Side-chain changes in a nanobody against an Orc1/cdc6 protein

Target, an Orc1/cdc6 family replication initiation protein from Natronoarchaeaceae (possibly a single domain): MSDVTERLTLLALVCLADQGETPAHAEKVSATCRTQLVDASVDPTDKAVVRRLKRLADTEYVDQTRIDDQSPVGKGNPAYRLAVDVETALEPFVTERQIAKVVESIESDGS

Starting nanobody: QVQLQESGGGLVQAGGSLRLSCAASGNTSSLWQMGWYRQAPGKEREFVAAIILGRFTLYADSVKGRFTISRDNAKNTVYLQMNSLKPEDTAVYYCASNFNEYWGQGTQVTVSS

Folding the sequences together gives this model.
């Protein structure tokens, strides 16, 4: 089960991939969450986005790219891209078993 | 909290068309995903169509070319245009949003032969 920040992070990578702007460093992914997810006033921290990128890179859907001699600066920060096409990357969000949880689960989380 | 209300279901003959609507209300300021699922009697609920970020559309293979999903952002409403309906499209159709965290009550679509 992925949280909202992880889902938003993946959607930001989808936007960047669609625009031909991957592989992308975490800073650009974080900025994409803030600027291109048009309905969002959500503002996840850069650290939260980095954590989700690392988790996503452990899946079949996202690759972490090594930054070797192609970068003149050699920043050392990893870059991320989709390892699958956009439609494939989006399928888990429409086919996840969350449907069953909504029907059966009632959780009190008042604060 | 978001509430979803489906409308537009009904009885239609095979080959006919229906347009379903899903209106979102409540705290709707950040709806990134809206979509449609359906459940026929005795079957598991299945994905039909989704629109994500107002631009990326996905469809189940069984409905491609016949169904079209669209969104009116100003009204926070998503539509499912269903053409060339078949008896096997008979089901309760559910609207869902925000990564399937919010669900409507469902609207019945019945396609007679």
């Amino acid at each position: 089960m992925s949280d909202v920040t992880e889902r938003l992070t993946l959607l930001a990578l989808v936007c960047l991939a669609d625009q031909g702007e991957t592989p992308a460093h975490a800073e650009k992914v974080s900025a994409t969450c803030r600027t291109q997810l048009v309905d969002a006033s959500v503002d996840p921290t850069d650290k939260a986005v980095v954590r989700r990128l690392k988790r996503l890179a452990d899946t079949e859907y996202v690759d972490q790219t090594r930054i070797d001699d192609q970068s003149p600066v050699g920043k050392g920060n990893p870059a991320y891209r989709l390892a699958v096409d956009v439609e494939t990357a989006l399928e888990p969000f429409v086919t996840e078993r969350q449907i069953a949880k909504v029907v059966e689960s009632i959780e009190s989380d008042g604060s | 909290q978001v509430q979803l209300q489906e409308s537009g279901g009904g009885l239609v003959q095979a080959g006919g068309s229906l347009r379903l609507s899903c209106a979102a209300s409540g705290n709707t300021s950040s709806l990134w995903q809206m979509g449609w699922y359906r459940q026929a009697p005795g079957k598991e609920r299945e994905f039909v169509a989704a629109i994500i970020l107002g631009r990326f559309t996905l469809y189940a293979d069984s409905v491609k070319g016949r169904f079209t999903i669209s969104r009116d952002n100003a009204k926070n409403t998503v539509y499912l245009q269903m053409n060339s309906l078949k008896p096997e499209d008979t089901a309760v159709y559910y609207c869902a949003s925000n990564f399937n965290e919010y669900w409507g009550q469902g609207t019945q679509v019945t396609v007679s032969s």

The site was mostly helical, joining the target's Arg7 to Asp18 stretch with its Val86 to Val103 stretch, beside a loop at Leu37 to Asp39. The nanobody met it with both CDR and framework residues. Numbering is sequential along each chain, rather than by an antibody scheme. All structures were computer models, and every effect on binding was predicted from them, not measured.

Mutant 1. Together, p.Ser29Ile, p.Leu53Phe, p.Asn98Asp and p.Phe99Pro left the modelled interaction about as strong as in the starting nanobody, which remained the working design. In CDR3, Asp98 gained a salt bridge to target Arg7, while Pro99 gave up most of phenylalanine's packing against target Arg7 and Phe93. The pose shifted, and gains and losses may have cancelled.

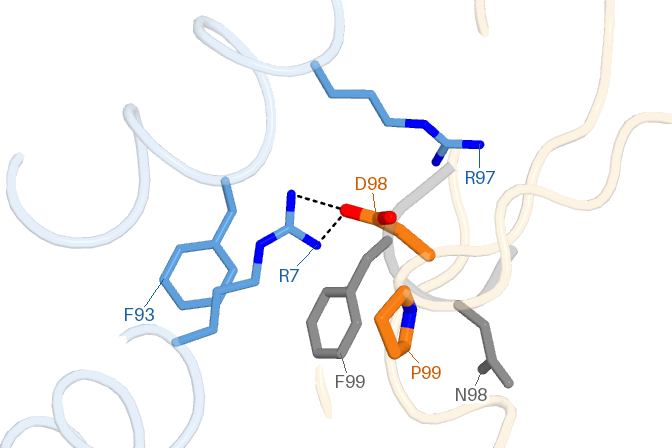
Changes p.Phe99Pro and p.Asn98Asp near target Arg7 and Phe93, with the old binder laid onto the new pose (old side chains gray, new orange, target blue). Throughout, dashed lines are the polar contacts of just the one model drawn; the text counts only contacts that most of the models share.

Mutant 2. Alone, p.Phe99Pro made no appreciable difference to the modelled interaction and was not kept. Proline only grazed target Arg7 and Phe93, suggesting that the aromatic packing there had contributed little.

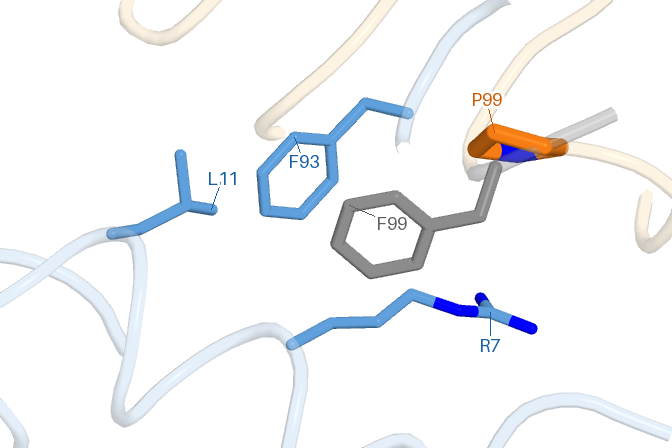
Change p.Phe99Pro with target Arg7, Leu11 and Phe93.

Mutant 3. With p.Phe99Lys, the modelled interaction got weaker. Lysine still lay against target Arg7 but brought a positive charge close to it. Since losing the ring had been tolerated, repulsion was the likelier cause.

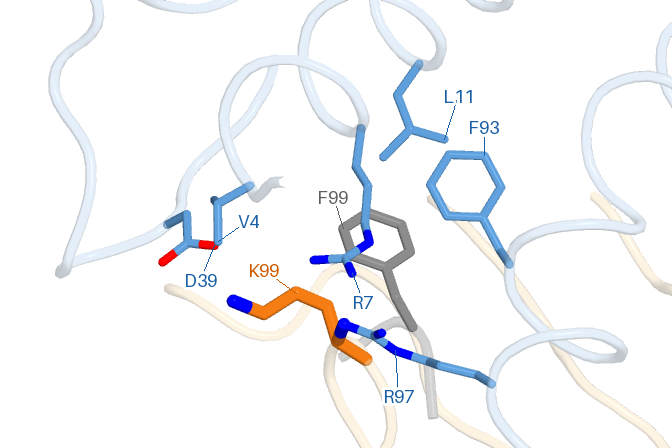
Change p.Phe99Lys with target Arg7 and Phe93.

Mutant 4. The change p.Phe56Asp made the modelled interaction much weaker, and no reliable pose emerged. This CDR2 ring had rested on target Val14, Asp18, Val86 and Leu90. Aspartate probably suited neither the hydrophobic side chains nor the neighbouring negative charge.

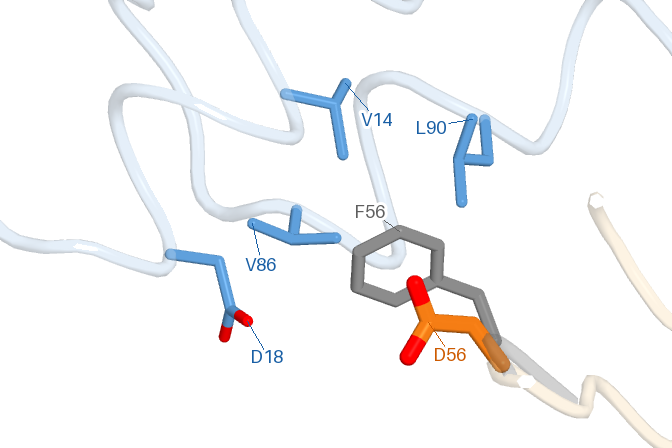
Change p.Phe56Asp, laid onto the earlier pose, with target Val14, Asp18, Val86 and Leu90.

Mutant 5. After p.Asn100Leu, the modelled interaction got stronger, and this became the working design. The CDR3 asparagine had only brushed the target, whereas leucine packed against target Glu96 and Ile99. That nonpolar contact apparently outweighed the loss of framework Tyr37's packing on the same isoleucine.

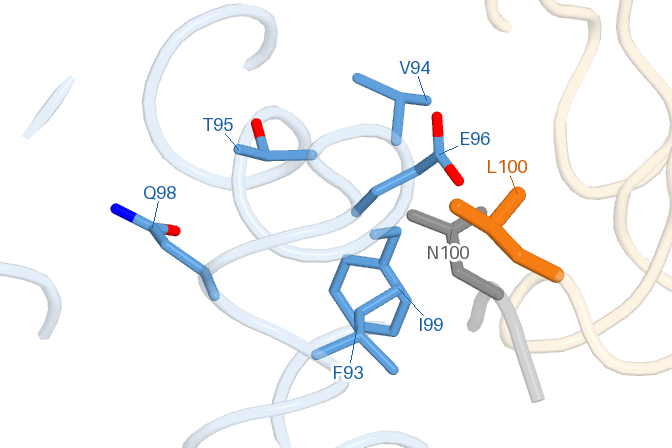
Change p.Asn100Leu with target Val94, Glu96 and Ile99.

Mutant 6. Introducing p.Ala50Trp greatly weakened the modelled interaction and left the pose uncertain. The small CDR2 alanine had sat just within reach of target Val94, so there was probably no room for an indole ring.

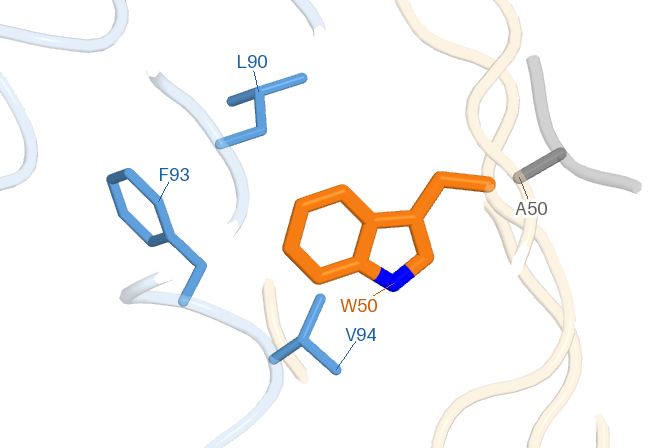
Change p.Ala50Trp with target Leu90, Phe93 and Val94.

Mutant 7. The modelled interaction was essentially unchanged by p.Ser29Pro, which was not retained. A glancing CDR1 contact with target Asp39 disappeared, and binder Leu58 picked up packing against target Glu91. Position 29 seemed peripheral.

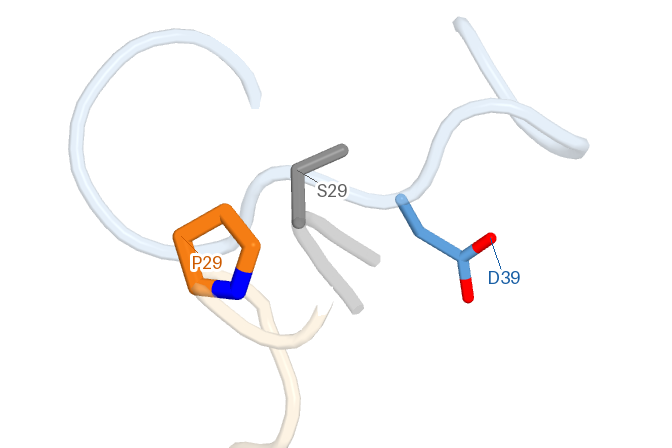
Change p.Ser29Pro with target Asp39.

Mutant 8. Combining p.Ser30Tyr, p.Trp32Leu, p.Arg55His and p.Phe56Lys gave a far weaker modelled interaction, without a dependable pose. In CDR1, Ser30 had touched target Asp39, and Trp32 had covered target Leu11 and Phe93. The CDR2 changes removed a salt bridge to target Asp18 and the ring beside it. No one change could be blamed.

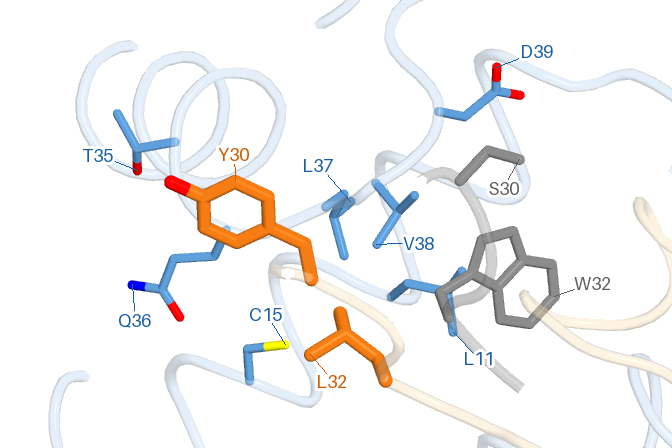
Changes p.Trp32Leu and p.Ser30Tyr with target Leu11, Leu37 and Asp39.

Mutant 9. The change p.Gln33Met strengthened the modelled interaction and entered the working design. The CDR1 glutamine had hydrogen-bonded to the backbone of target Phe93, while methionine only skimmed that residue and target Val94. The benefit may have been indirect, as binder Trp32 and Arg55 gained packing against target Leu37 and Asp18, respectively.

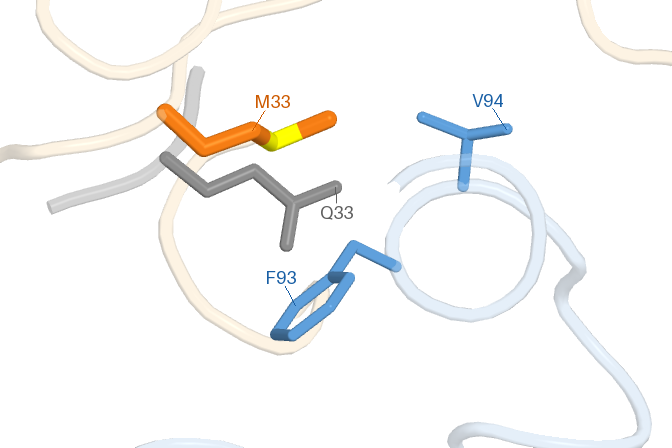
Change p.Gln33Met with target Phe93 and Val94.

Mutant 10. With p.Asn27Lys, p.Phe56His, p.Thr57Asp and p.Phe99Asn, the modelled interaction got stronger, and all four were carried forward. His56 lost contact with target Val14 but kept a ring against target Val86 and Leu90 and hydrogen-bonded to target Asp18. Asn99 traded packing for a hydrogen bond to target Arg7, while Lys27 and Asp57 made no lasting contact. Both new bonds plausibly helped, although this mutant could not separate them.

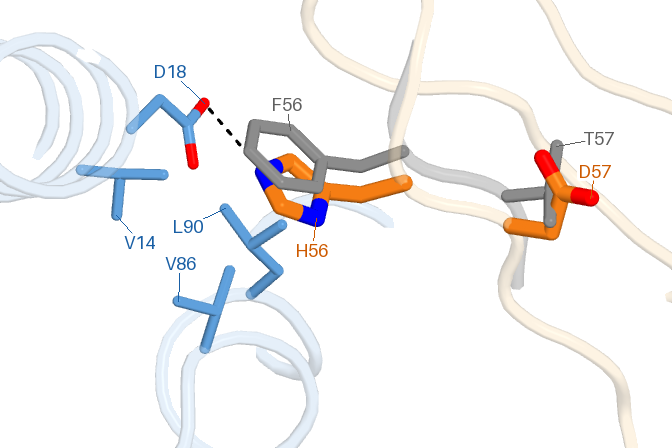
Changes p.Phe56His and p.Thr57Asp with target Val14, Asp18, Val86 and Leu90.

Mutant 11. Under p.His56Tyr, the modelled interaction became much weaker. Tyrosine preserved the packing and the hydrogen bond to target Asp18, and also reached target Val14. The contacts did not explain the loss.

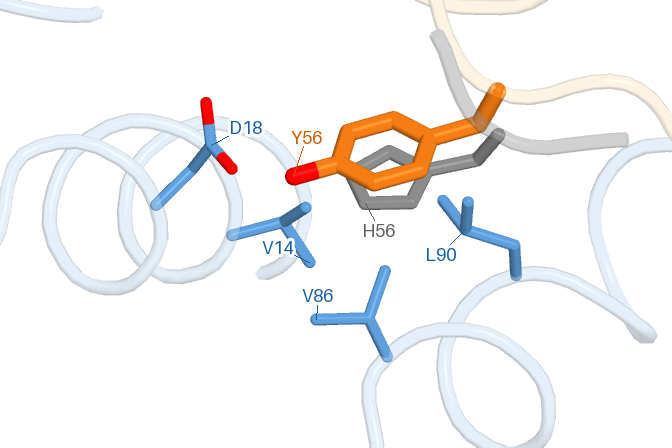
Change p.His56Tyr with target Val14, Asp18, Val86 and Leu90.

Mutant 12. The set p.Ser29Asn, p.Met33Leu, p.His56Tyr and p.Leu100Tyr held the modelled interaction roughly level and was not adopted. Tyr56 made the same contacts as histidine. Tyr100 stayed against target Ile99 and hydrogen-bonded to the backbone of target Phe93, while binder Ser30 gained a bond to the backbone of target Val38. The cost of Tyr56 evidently depended on context, though no compensating change was isolated.

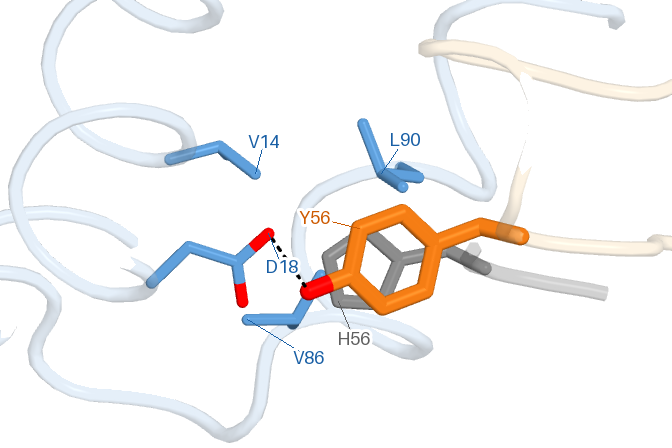
Change p.His56Tyr with target Val14, Asp18, Val86 and Leu90.

Mutant 13. A weaker modelled interaction followed p.Asn99Leu. Leucine packed against target Val4 but could not hydrogen-bond to target Arg7. This supported a useful role for the asparagine's bond in the working design.

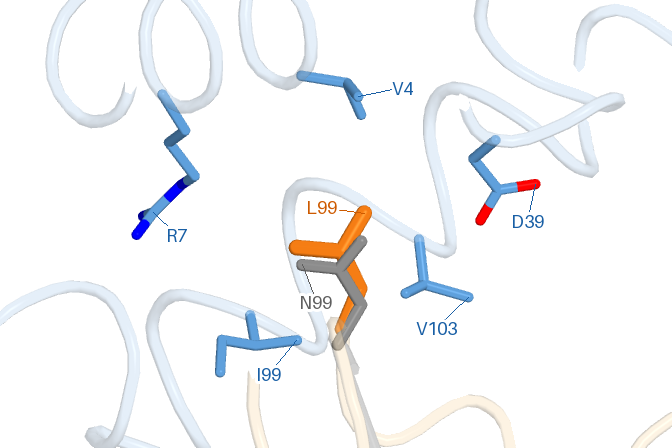
Change p.Asn99Leu with target Val4 and Arg7.

Mutant 14. The change p.Leu100Asp sharply weakened the modelled interaction. Packing against target Glu96 and Ile99 gave way to faint contacts, probably because a carboxylate was ill suited to an acidic and a nonpolar neighbour. Binder Arg45 also lost its salt bridge to target Glu96, and binder Asn99 its bond to target Arg7.

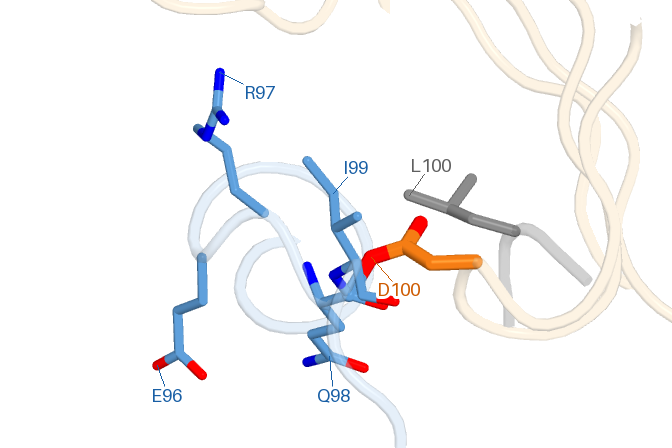
Change p.Leu100Asp with target Glu96, Arg97 and Ile99.

Mutant 15. When p.Leu53Val, p.Leu58Met, p.Asn99Ser and p.Glu101Gln were combined, the modelled interaction got far weaker. The pose moved, and the shorter Val53 in CDR2 lost leucine's packing against target Leu11, Val14 and Cys15. Met58 kept target Leu90 but not Val94, and Ser99 made no steady contact with target Arg7. Several losses probably added up.

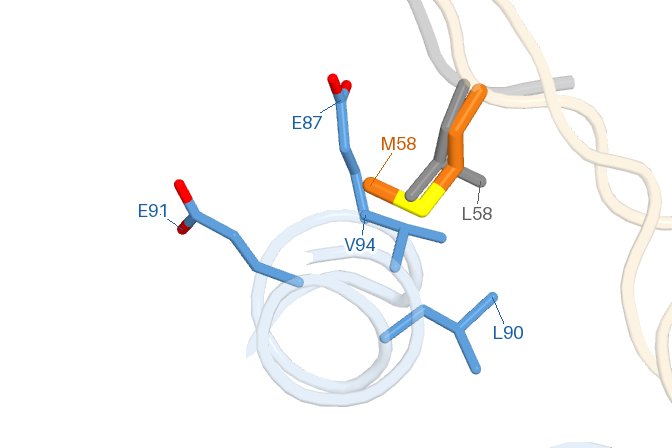
Change p.Leu58Met with target Leu90 and Val94.

Mutant 16. The reversion p.Met33Gln weakened the modelled interaction. Glutamine regained its bond to the backbone of target Phe93, but binder Tyr37 lost its own to target Val94. The salt bridge from binder Arg45 and the packing of binder Leu58 on target Val94 also went. As in mutant 9, position 33 appeared to act through other residues.

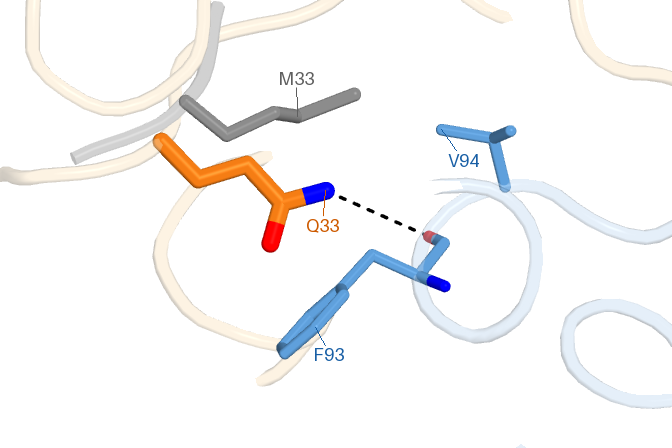
Change p.Met33Gln with target Phe93 and Val94.

Mutant 17. With p.Ser30Leu, p.Leu53Tyr, p.Arg55Lys and p.Leu100Ile, the modelled interaction was much weaker and no trustworthy pose was found. Three of the replaced residues had packed against the target: Leu53 on its Leu11, Val14 and Cys15, Arg55 on its Asp18, and Leu100 on its Glu96 and Ile99. Tyrosine may have crowded the first patch, but that was not tested alone.

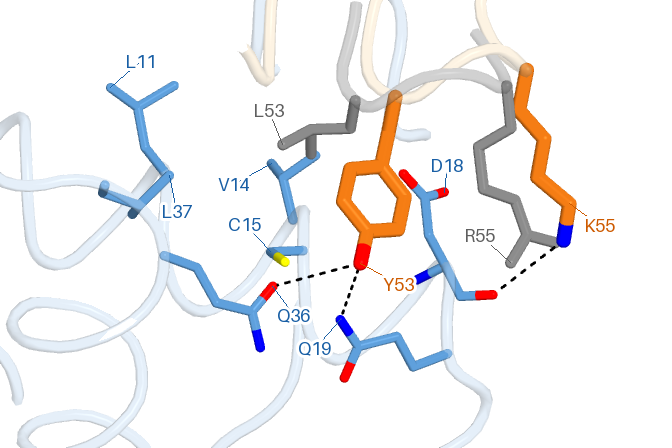
Changes p.Leu53Tyr and p.Arg55Lys with target Leu11, Val14, Cys15 and Asp18.

The best design overall was mutant 10, carrying p.Asn27Lys, p.Gln33Met, p.Phe56His, p.Thr57Asp, p.Phe99Asn and p.Asn100Leu. Its interface was confidently predicted, and its modelled interaction was far stronger than at the start.

Final nanobody: QVQLQESGGGLVQAGGSLRLSCAASGKTSSLWMMGWYRQAPGKEREFVAAIILGRHDLYADSVKGRFTISRDNAKNTVYLQMNSLKPEDTAVYYCASNNLEYWGQGTQVTVSS

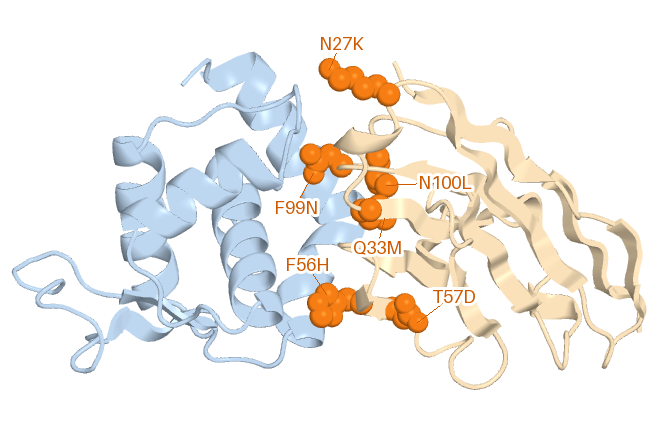
The final complex, with the target pale blue, the binder pale orange and side chains differing from the start as orange spheres.

Against this target, the predictions favored hydrophobic cover of the helices, with polar partners for the nearby charges. Binder Trp32 and Leu53 covered the patch around target Leu11, while binder Phe47, Ile52 and Leu58 covered target Leu90 and Val94. In the framework, Tyr37 bonded to the backbone of target Val94 and Arg45 paired with target Glu96. These residues carried much of the interface, although none was changed alone.

At the positions probed directly, the predictions favored leucine at binder 100 against target Ile99, methionine over glutamine at 33, and a small side chain at 50. They also favored a neutral hydrogen-bonding residue at 99, facing target Arg7, and a ring at 56, where histidine served both target Asp18 and its nonpolar neighbours. They disfavored aspartate at 56 or 100, lysine or leucine at 99, tryptophan at 50, and tyrosine at 56 as a lone change.